# Substitutions in a minibinder against a Brevundimonas DUF4189 domain-containing protein

Target sequence: MAVGFLLMAGLPSGKASAQTQCPVGTAAGAATCAPDAPQGVDTSTMGYRERVEGLGAFAFNTDTGAVYAYVLQGRNIDAAMFNAMRKCEQPDHAWGVSMRAPTEPDANCAPVASWRNACSAVASGQVDGVTRYFSTPARNARSARADAISQCQANGGSDCAMAHDAVCTSRSTRVTRY

Starting binder, 76 residues: NEITQEQYEEAVARTQRTFKDLKSDIKEAVKDGKMTKAEGKAEVKGFADFAYKYLDPLHKRSGGQKVEVPFDVDDD

Computed backbone of the complex, before any changes:
């Protein structure tokens, strides 16, 4: 996987993007093409609604092949990948309780994929004697697992198997009152 | 291989923006009871420590001037 760490030199991600609700033939990112949103709260009653995305990312240890996931309800998908990489470097850490200084993050860990408001899983397989990792977001866990394996096979992978089970994230709505 | 000073500075700015967004999201998660204050503080510090480690090699590969950007973890 040559997907760069999203914080490095602005390299583009090679993964499939988050879900969209675009009609067939509509360009992604058009003003009329937005993800499905739950029905909003009436803001005329003194407050506002804020959409919070379910973000996720996978990273893997290049020496062991272990895959680590991090999920976040938030606004910045780079934070999900950054923390997946950090988790990969500190797998025994009690996440949310204490911190240890990170070791060499770029020496042992690499990104796999990130997603928003979807399920994603990781398959691995041998491609020309090198273990490669495949992940594609899907609507549900079953499809995420199947799609990761299919992607591995379609790219010439042998011995394709799950390297990490499906992880699902969903959008939520935060309501703030004045 | 080698990167420009501009690429390094952009990586620094992007990392700083990501840190600020994460701090904000963690503050909201603590406020919503989805994590404790101690957990939130640990997550912010962990990100900051990793960010310094991530940026150091990019500075060295640029061969240029280091950008001093504090990742302030004590913002609650």
């Amino acid at each position: 996987m040559a997907v760069g760490f999203l914080l490095m030199a602005g390299l583009p991600s090679g993964k499939a993007s988050a879900q969209t609700q675009c009609p067939v033939g509509t360009a992604a990112g058009a003003a009329t093409c937005a993800p499905d949103a739950p029905q909003g709260v009436d803001t005329s009653t003194m407050g506002y609604r804020e959409r919070v995305e379910g973000l996720g990312a996978f990273a893997f240890n290049t020496d062991t092949g272990a895959v680590y996931a991090y999920v976040l309800q938030g606004r910045n998908i780079d934070a999900a990948m950054f923390n997946a990489m950090r988790k990969c470097e500190q797998p025994d850490h009690a996440w949310g309780v204490s911190m240890r200084a990170p070791t060499e993050p770029d020496a042992n860990c690499a990104p796999v994929a990130s997603w928003r408001n979807a399920c994603s899983a990781v398959a691995s397989g041998q491609v020309d004697g090198v273990t490669r990792y495949f992940s594609t977001p899907a609507r549900n866990a079953r499809s995420a697992r199947a799609d990761a394996i299919s992607q591995c096979q379609a790219n010439g992978g042998s011995d394709c198997a799950m390297a990490h089970d499906a992880v699902c994230t969903s959008r939520s709505t935060r309501v703030t009152r004045y | 291989n080698e990167i420009t000073q501009e690429q390094y500075e952009e990586a620094v700015a992007r990392t700083q923006r990501t840190f600020k967004d994460l701090k904000s999201d963690i503050k909201e998660a603590v406020k919503d009871g989805k994590m404790t204050k101690a957990e939130g503080k640990a997550e912010v510090k962990g990100f900051a420590d990793f960010a310094y480690k991530y940026l150091d090699p990019l500075h060295k590969r640029s061969g240029g001037q280091k950008v001093e950007v504090p990742f302030d973890v004590d913002d609650d």

The site centered on a target helix running from Asp78 through Phe82 to Glu89. Beside it lay Tyr70, Leu72 and Arg174 on strands, and Arg75 and Asn76 in a loop. The binder met this surface with two helices. All structures and changes in binding came from computation, and none was measured at the bench. Each variant was made from the running best and compared with it.

1. Arg17→Ile changed a residue on the binder's first helix that only grazed target Asn76. The substitution was predicted to be neutral and was not kept. Isoleucine grazed the same residue, so probably neither side chain contributed much.

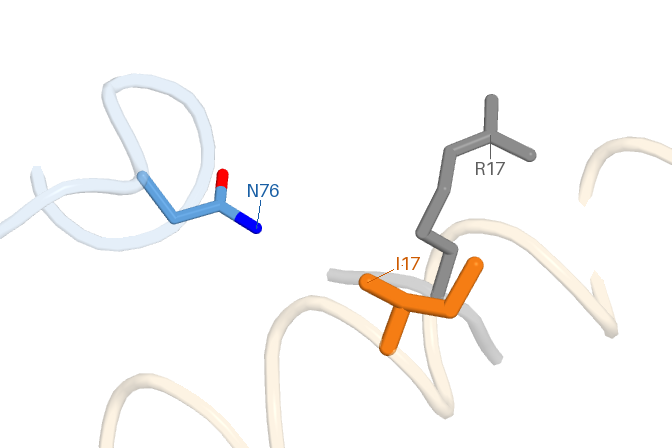
Arg17→Ile near target Asn76, with the old side chain in gray, the new one in orange and target residues in blue. In every panel, a dashed line is a polar contact in that particular model; a bond that most other predictions lack is treated as absent in the text.

2. Glu28→Asp shortened a first-helix acid that rested against target Arg174. Computed binding went up, and this variant became the running best. The binder shifted, and Asp28 formed salt bridges with target Arg75 and Arg174. Pairing with both arginines apparently outweighed its closeness to the like-charged target Glu50.

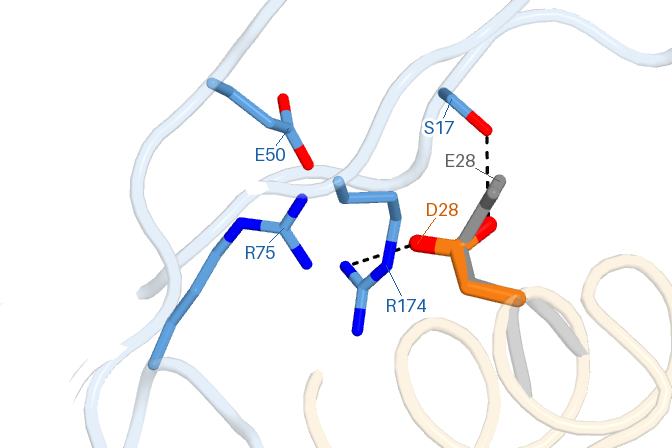
Glu28→Asp with target Glu50, Arg75 and Arg174, the old binder laid onto the new pose.

3. Lys27→Arg altered the neighboring position, which had no lasting contact with the target. Predicted affinity was about the same, so lysine stayed. Although the pose moved, arginine found no partner either.

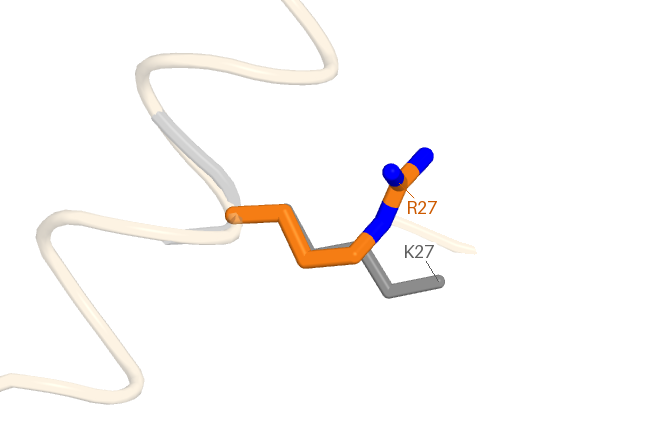
Lys27→Arg, the old binder overlaid on the new pose, with no target residue close enough to draw.

4. Asp32→Glu lengthened a first-helix acid that formed a salt bridge with target Arg174. Computed binding held level, and aspartate was retained. Glutamate kept the bridge in a shifted pose and added some packing, which suggested that either length could supply the charge.

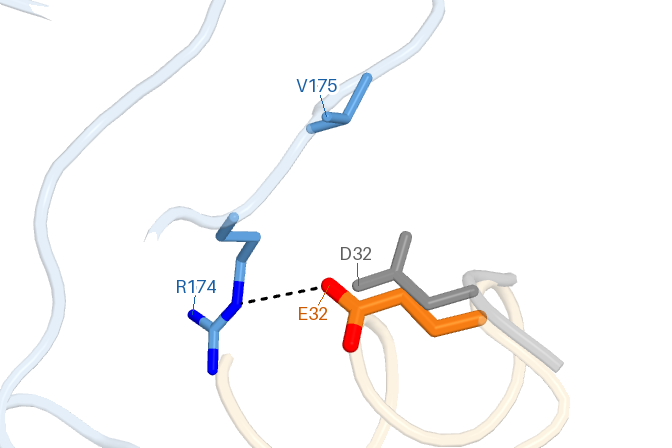
Asp32→Glu with target Arg174 and Val175.

5. Asp76→Tyr replaced the binder's last residue, in a loop with no regular target partner. This was predicted to be neutral and was set aside. The pose shifted, but the ring also made no stable contact.

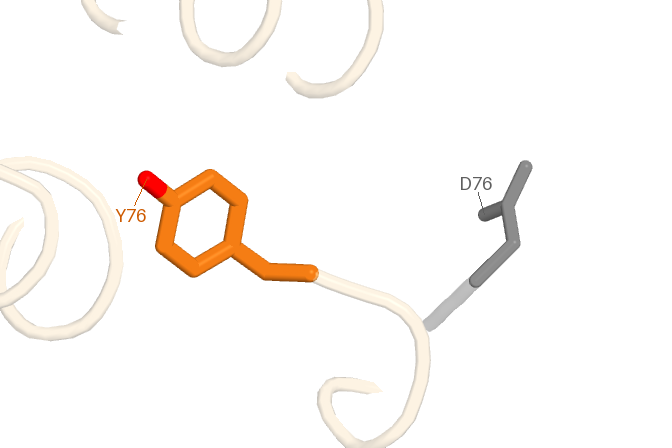
Asp76→Tyr, the old binder laid onto the new pose, with no target residue in range.

6. Phe47→Tyr added a hydroxyl to a second-helix ring that lay against target Phe82. The substitution was predicted to be strongly deleterious and was rejected. The binder could no longer be placed reliably, so there were no trustworthy contacts to explain the loss. Possibly the hydroxyl was crowded, or buried without a hydrogen-bond partner.

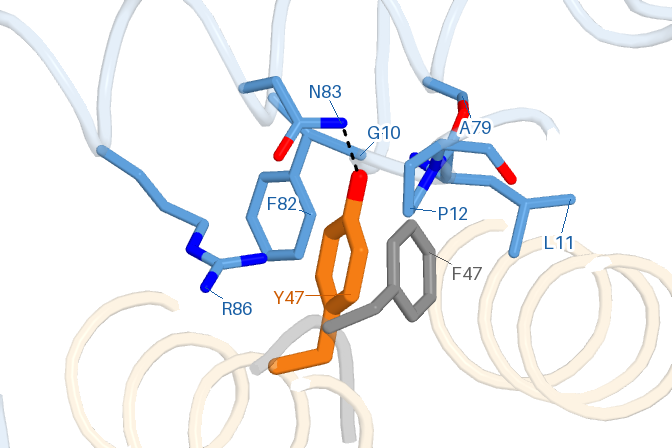
Phe47→Tyr with target Ala79, Phe82, Asn83 and Arg86.

7. Pro57→Arg changed a second-helix residue that did not consistently reach the target. Predicted affinity was much higher, making this the running best. In a shifted pose, arginine formed salt bridges with target Glu89 and Asp106. Its long, positive side chain likely suited this acidic patch, and removing proline may also have steadied the helix.

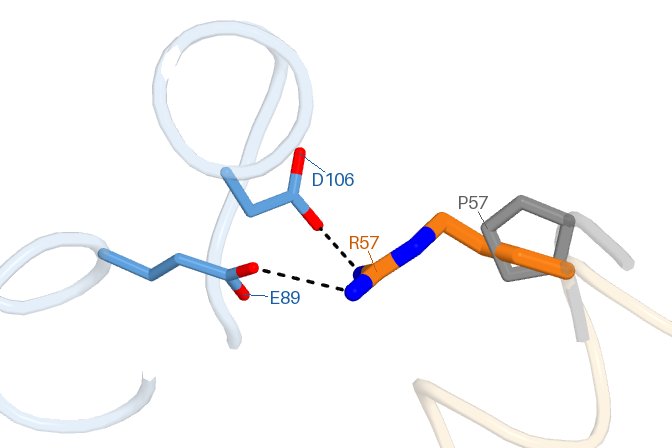
Pro57→Arg with target Glu89 and Asp106.

8. Lys31→Arg exchanged a first-helix positive charge that sat near target Arg174. Computed binding hardly moved, and lysine remained. Arginine left the same like charges close together, presumably relieving no repulsion.

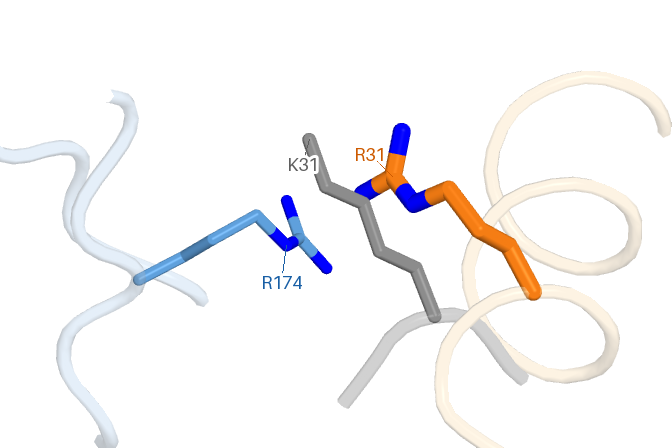
Lys31→Arg beside target Arg174.

9. Arg14→Asp reversed a first-helix charge that paired with target Asp78. The change was computed to be unfavorable, so arginine stayed. Aspartate touched target Ala9 instead, and new packing elsewhere apparently did not make up for the lost salt bridge.

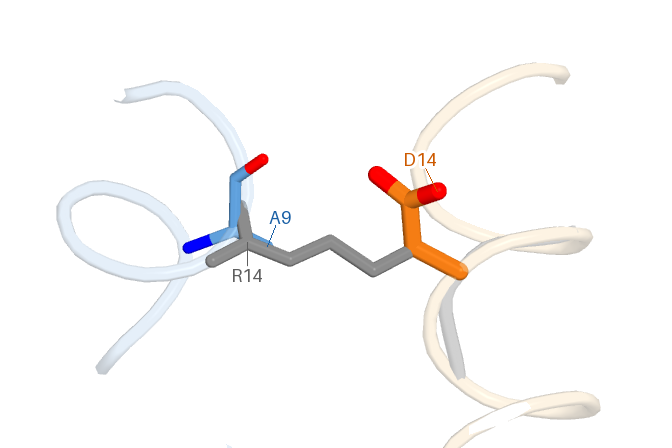
Arg14→Asp with target Ala9, the old binder overlaid on the new pose.

10. Arg57→Leu put a hydrophobic side chain where the binder bridged to target Glu89 and Asp106. Predicted affinity was lower, and Arg57 was retained. Leucine had no persistent partner, and the binder moved, drawing its Thr15 off target Phe82. Because leucine suits helices well, arginine's benefit probably went beyond replacing proline.

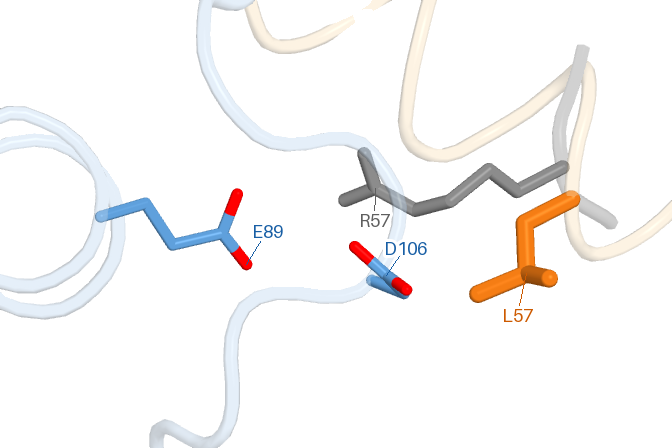
Arg57→Leu with target Glu89 and Asp106.

11. Leu22→Phe enlarged a first-helix residue that touched target Ala79. This was computed to be favorable and was carried into the running best. The ring kept that contact and also reached target Tyr70, Leu72 and Asn83, likely filling the space between strand and helix more completely.

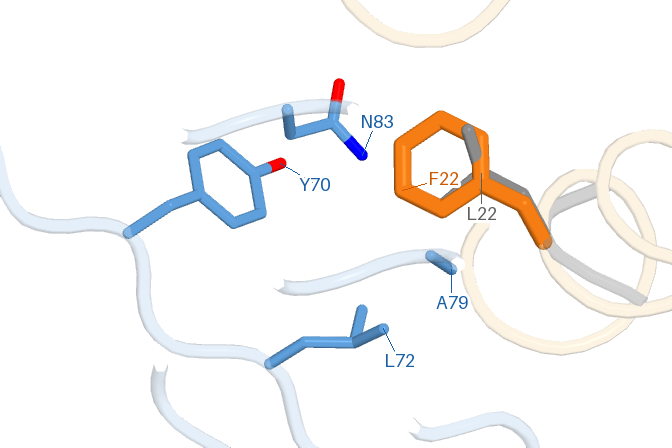
Leu22→Phe with target Tyr70, Leu72, Ala79 and Asn83, the old binder laid onto the new pose.

12. Tyr54→Phe removed the hydroxyl from a second-helix residue that contacted target Phe5, Leu6 and Phe82 and hydrogen-bonded to the Leu6 backbone. Computed binding was essentially unchanged, and tyrosine stayed. In the shifted pose only the Phe82 contact survived, suggesting that the loop contacts added little.

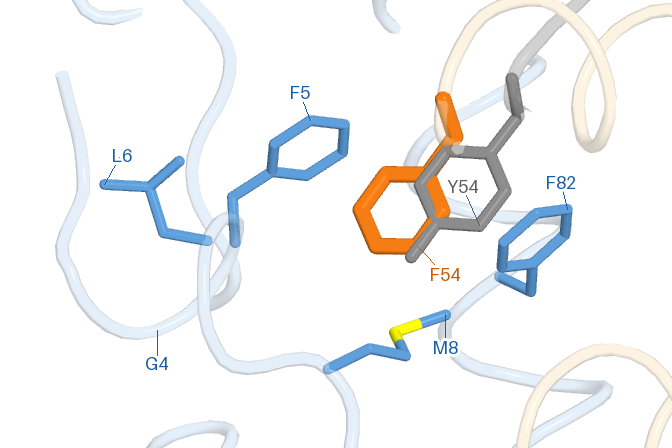
Tyr54→Phe with target Phe5, Leu6, Met8 and Phe82.

13. Phe50→Tyr added a hydroxyl to a second-helix ring nestled against target Phe82, Met85, Arg86 and Glu89. It was predicted to be neutral and was not adopted. Tyrosine preserved the packing and hydrogen-bonded to Glu89, a bond that may only have repaid the cost of displacing water.

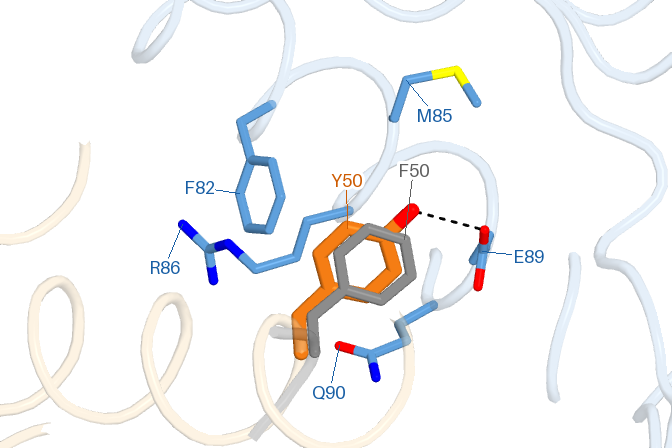
Phe50→Tyr with target Phe82, Met85, Arg86 and Glu89.

14. Tyr54→Trp placed a larger ring where tyrosine met target Phe5, Leu6 and Phe82. Predicted affinity was similar, and the running best stood. Like phenylalanine, tryptophan kept only Phe82, so all three aromatics seemed to serve the same role.

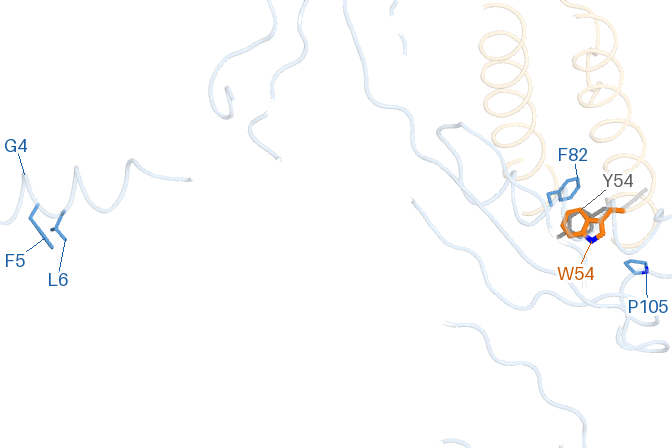
Tyr54→Trp with target Phe5, Leu6, Phe82 and Pro105.

15. Ala29→Tyr added bulk at a first-helix position with no sustained target contact. Computed binding stayed about level, and alanine was kept. Tyrosine lay against target Leu72 and Gln73 and hydrogen-bonded to the Gln73 backbone. Those gains may have been offset, since binder Asp21 lost its packing against target Arg75 and binder Lys31 approached target Arg174.

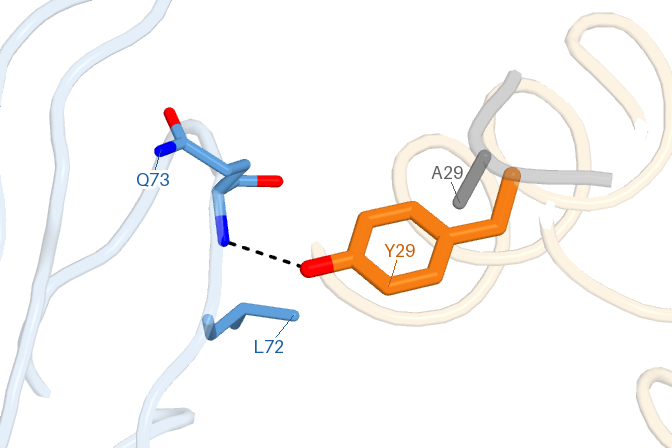
Ala29→Tyr with target Leu72 and Gln73.

16. Ser24→Lys replaced a first-helix residue that hydrogen-bonded to target Arg75. The substitution was predicted to be neutral and was left out. As the pose shifted, lysine lay against Arg75 despite their like charges. Its flexibility may have softened the repulsion, and the serine's bond appeared dispensable.

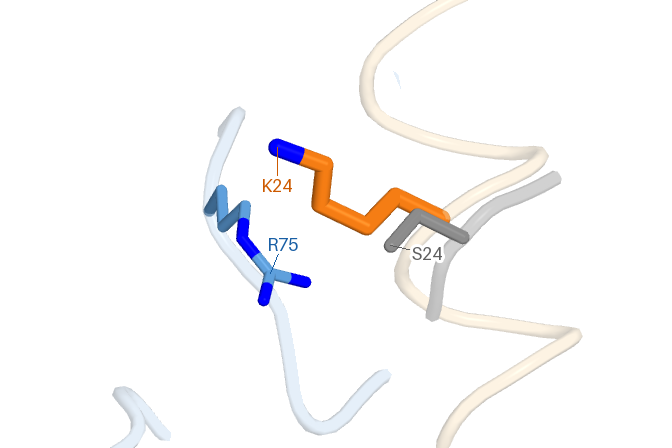
Ser24→Lys beside target Arg75.

The best design overall was variant 11, carrying Glu28→Asp + Pro57→Arg + Leu22→Phe. Its interface was modelled with confidence, and its predicted affinity was much higher than that of the starting binder.

Final binder: NEITQEQYEEAVARTQRTFKDFKSDIKDAVKDGKMTKAEGKAEVKGFADFAYKYLDRLHKRSGGQKVEVPFDVDDD

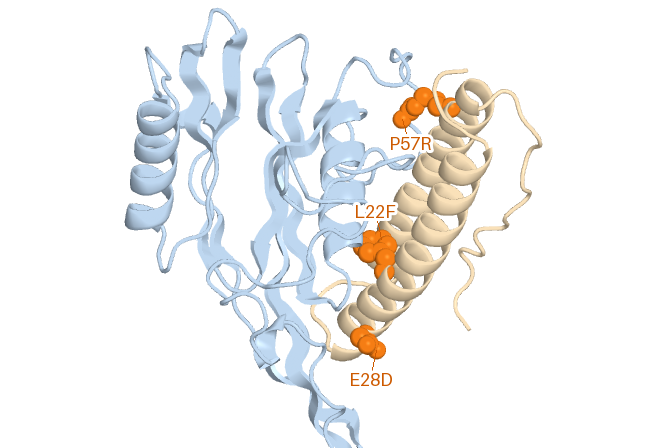
The final complex, with the target in pale blue, the binder in pale orange and the side chains that differ from the start as orange spheres.

The predictions favored an aromatic center flanked by complementary charges. In the center, binder Phe47, Phe50 and Tyr54 gathered around target Phe82, while phenylalanine at 22 spanned the target's strand and helix. Binder position 50 accepted phenylalanine or tyrosine, and 54 accepted tryptophan as well.

On one flank, target Arg75 and Arg174 were matched by binder acids: aspartate in preference to glutamate at 28, either at 32, and the untested Asp25. On the other, the predictions favored arginine at binder position 57, facing target Glu89. They argued against tyrosine at 47, proline or leucine at 57, and aspartate at 14, although Arg14 was not among the final design's contacts. Extra hydrogen bonds from binder positions 29 and 50 brought no predicted gain, and neither did substitutions at 27 and 76, which remained off the interface.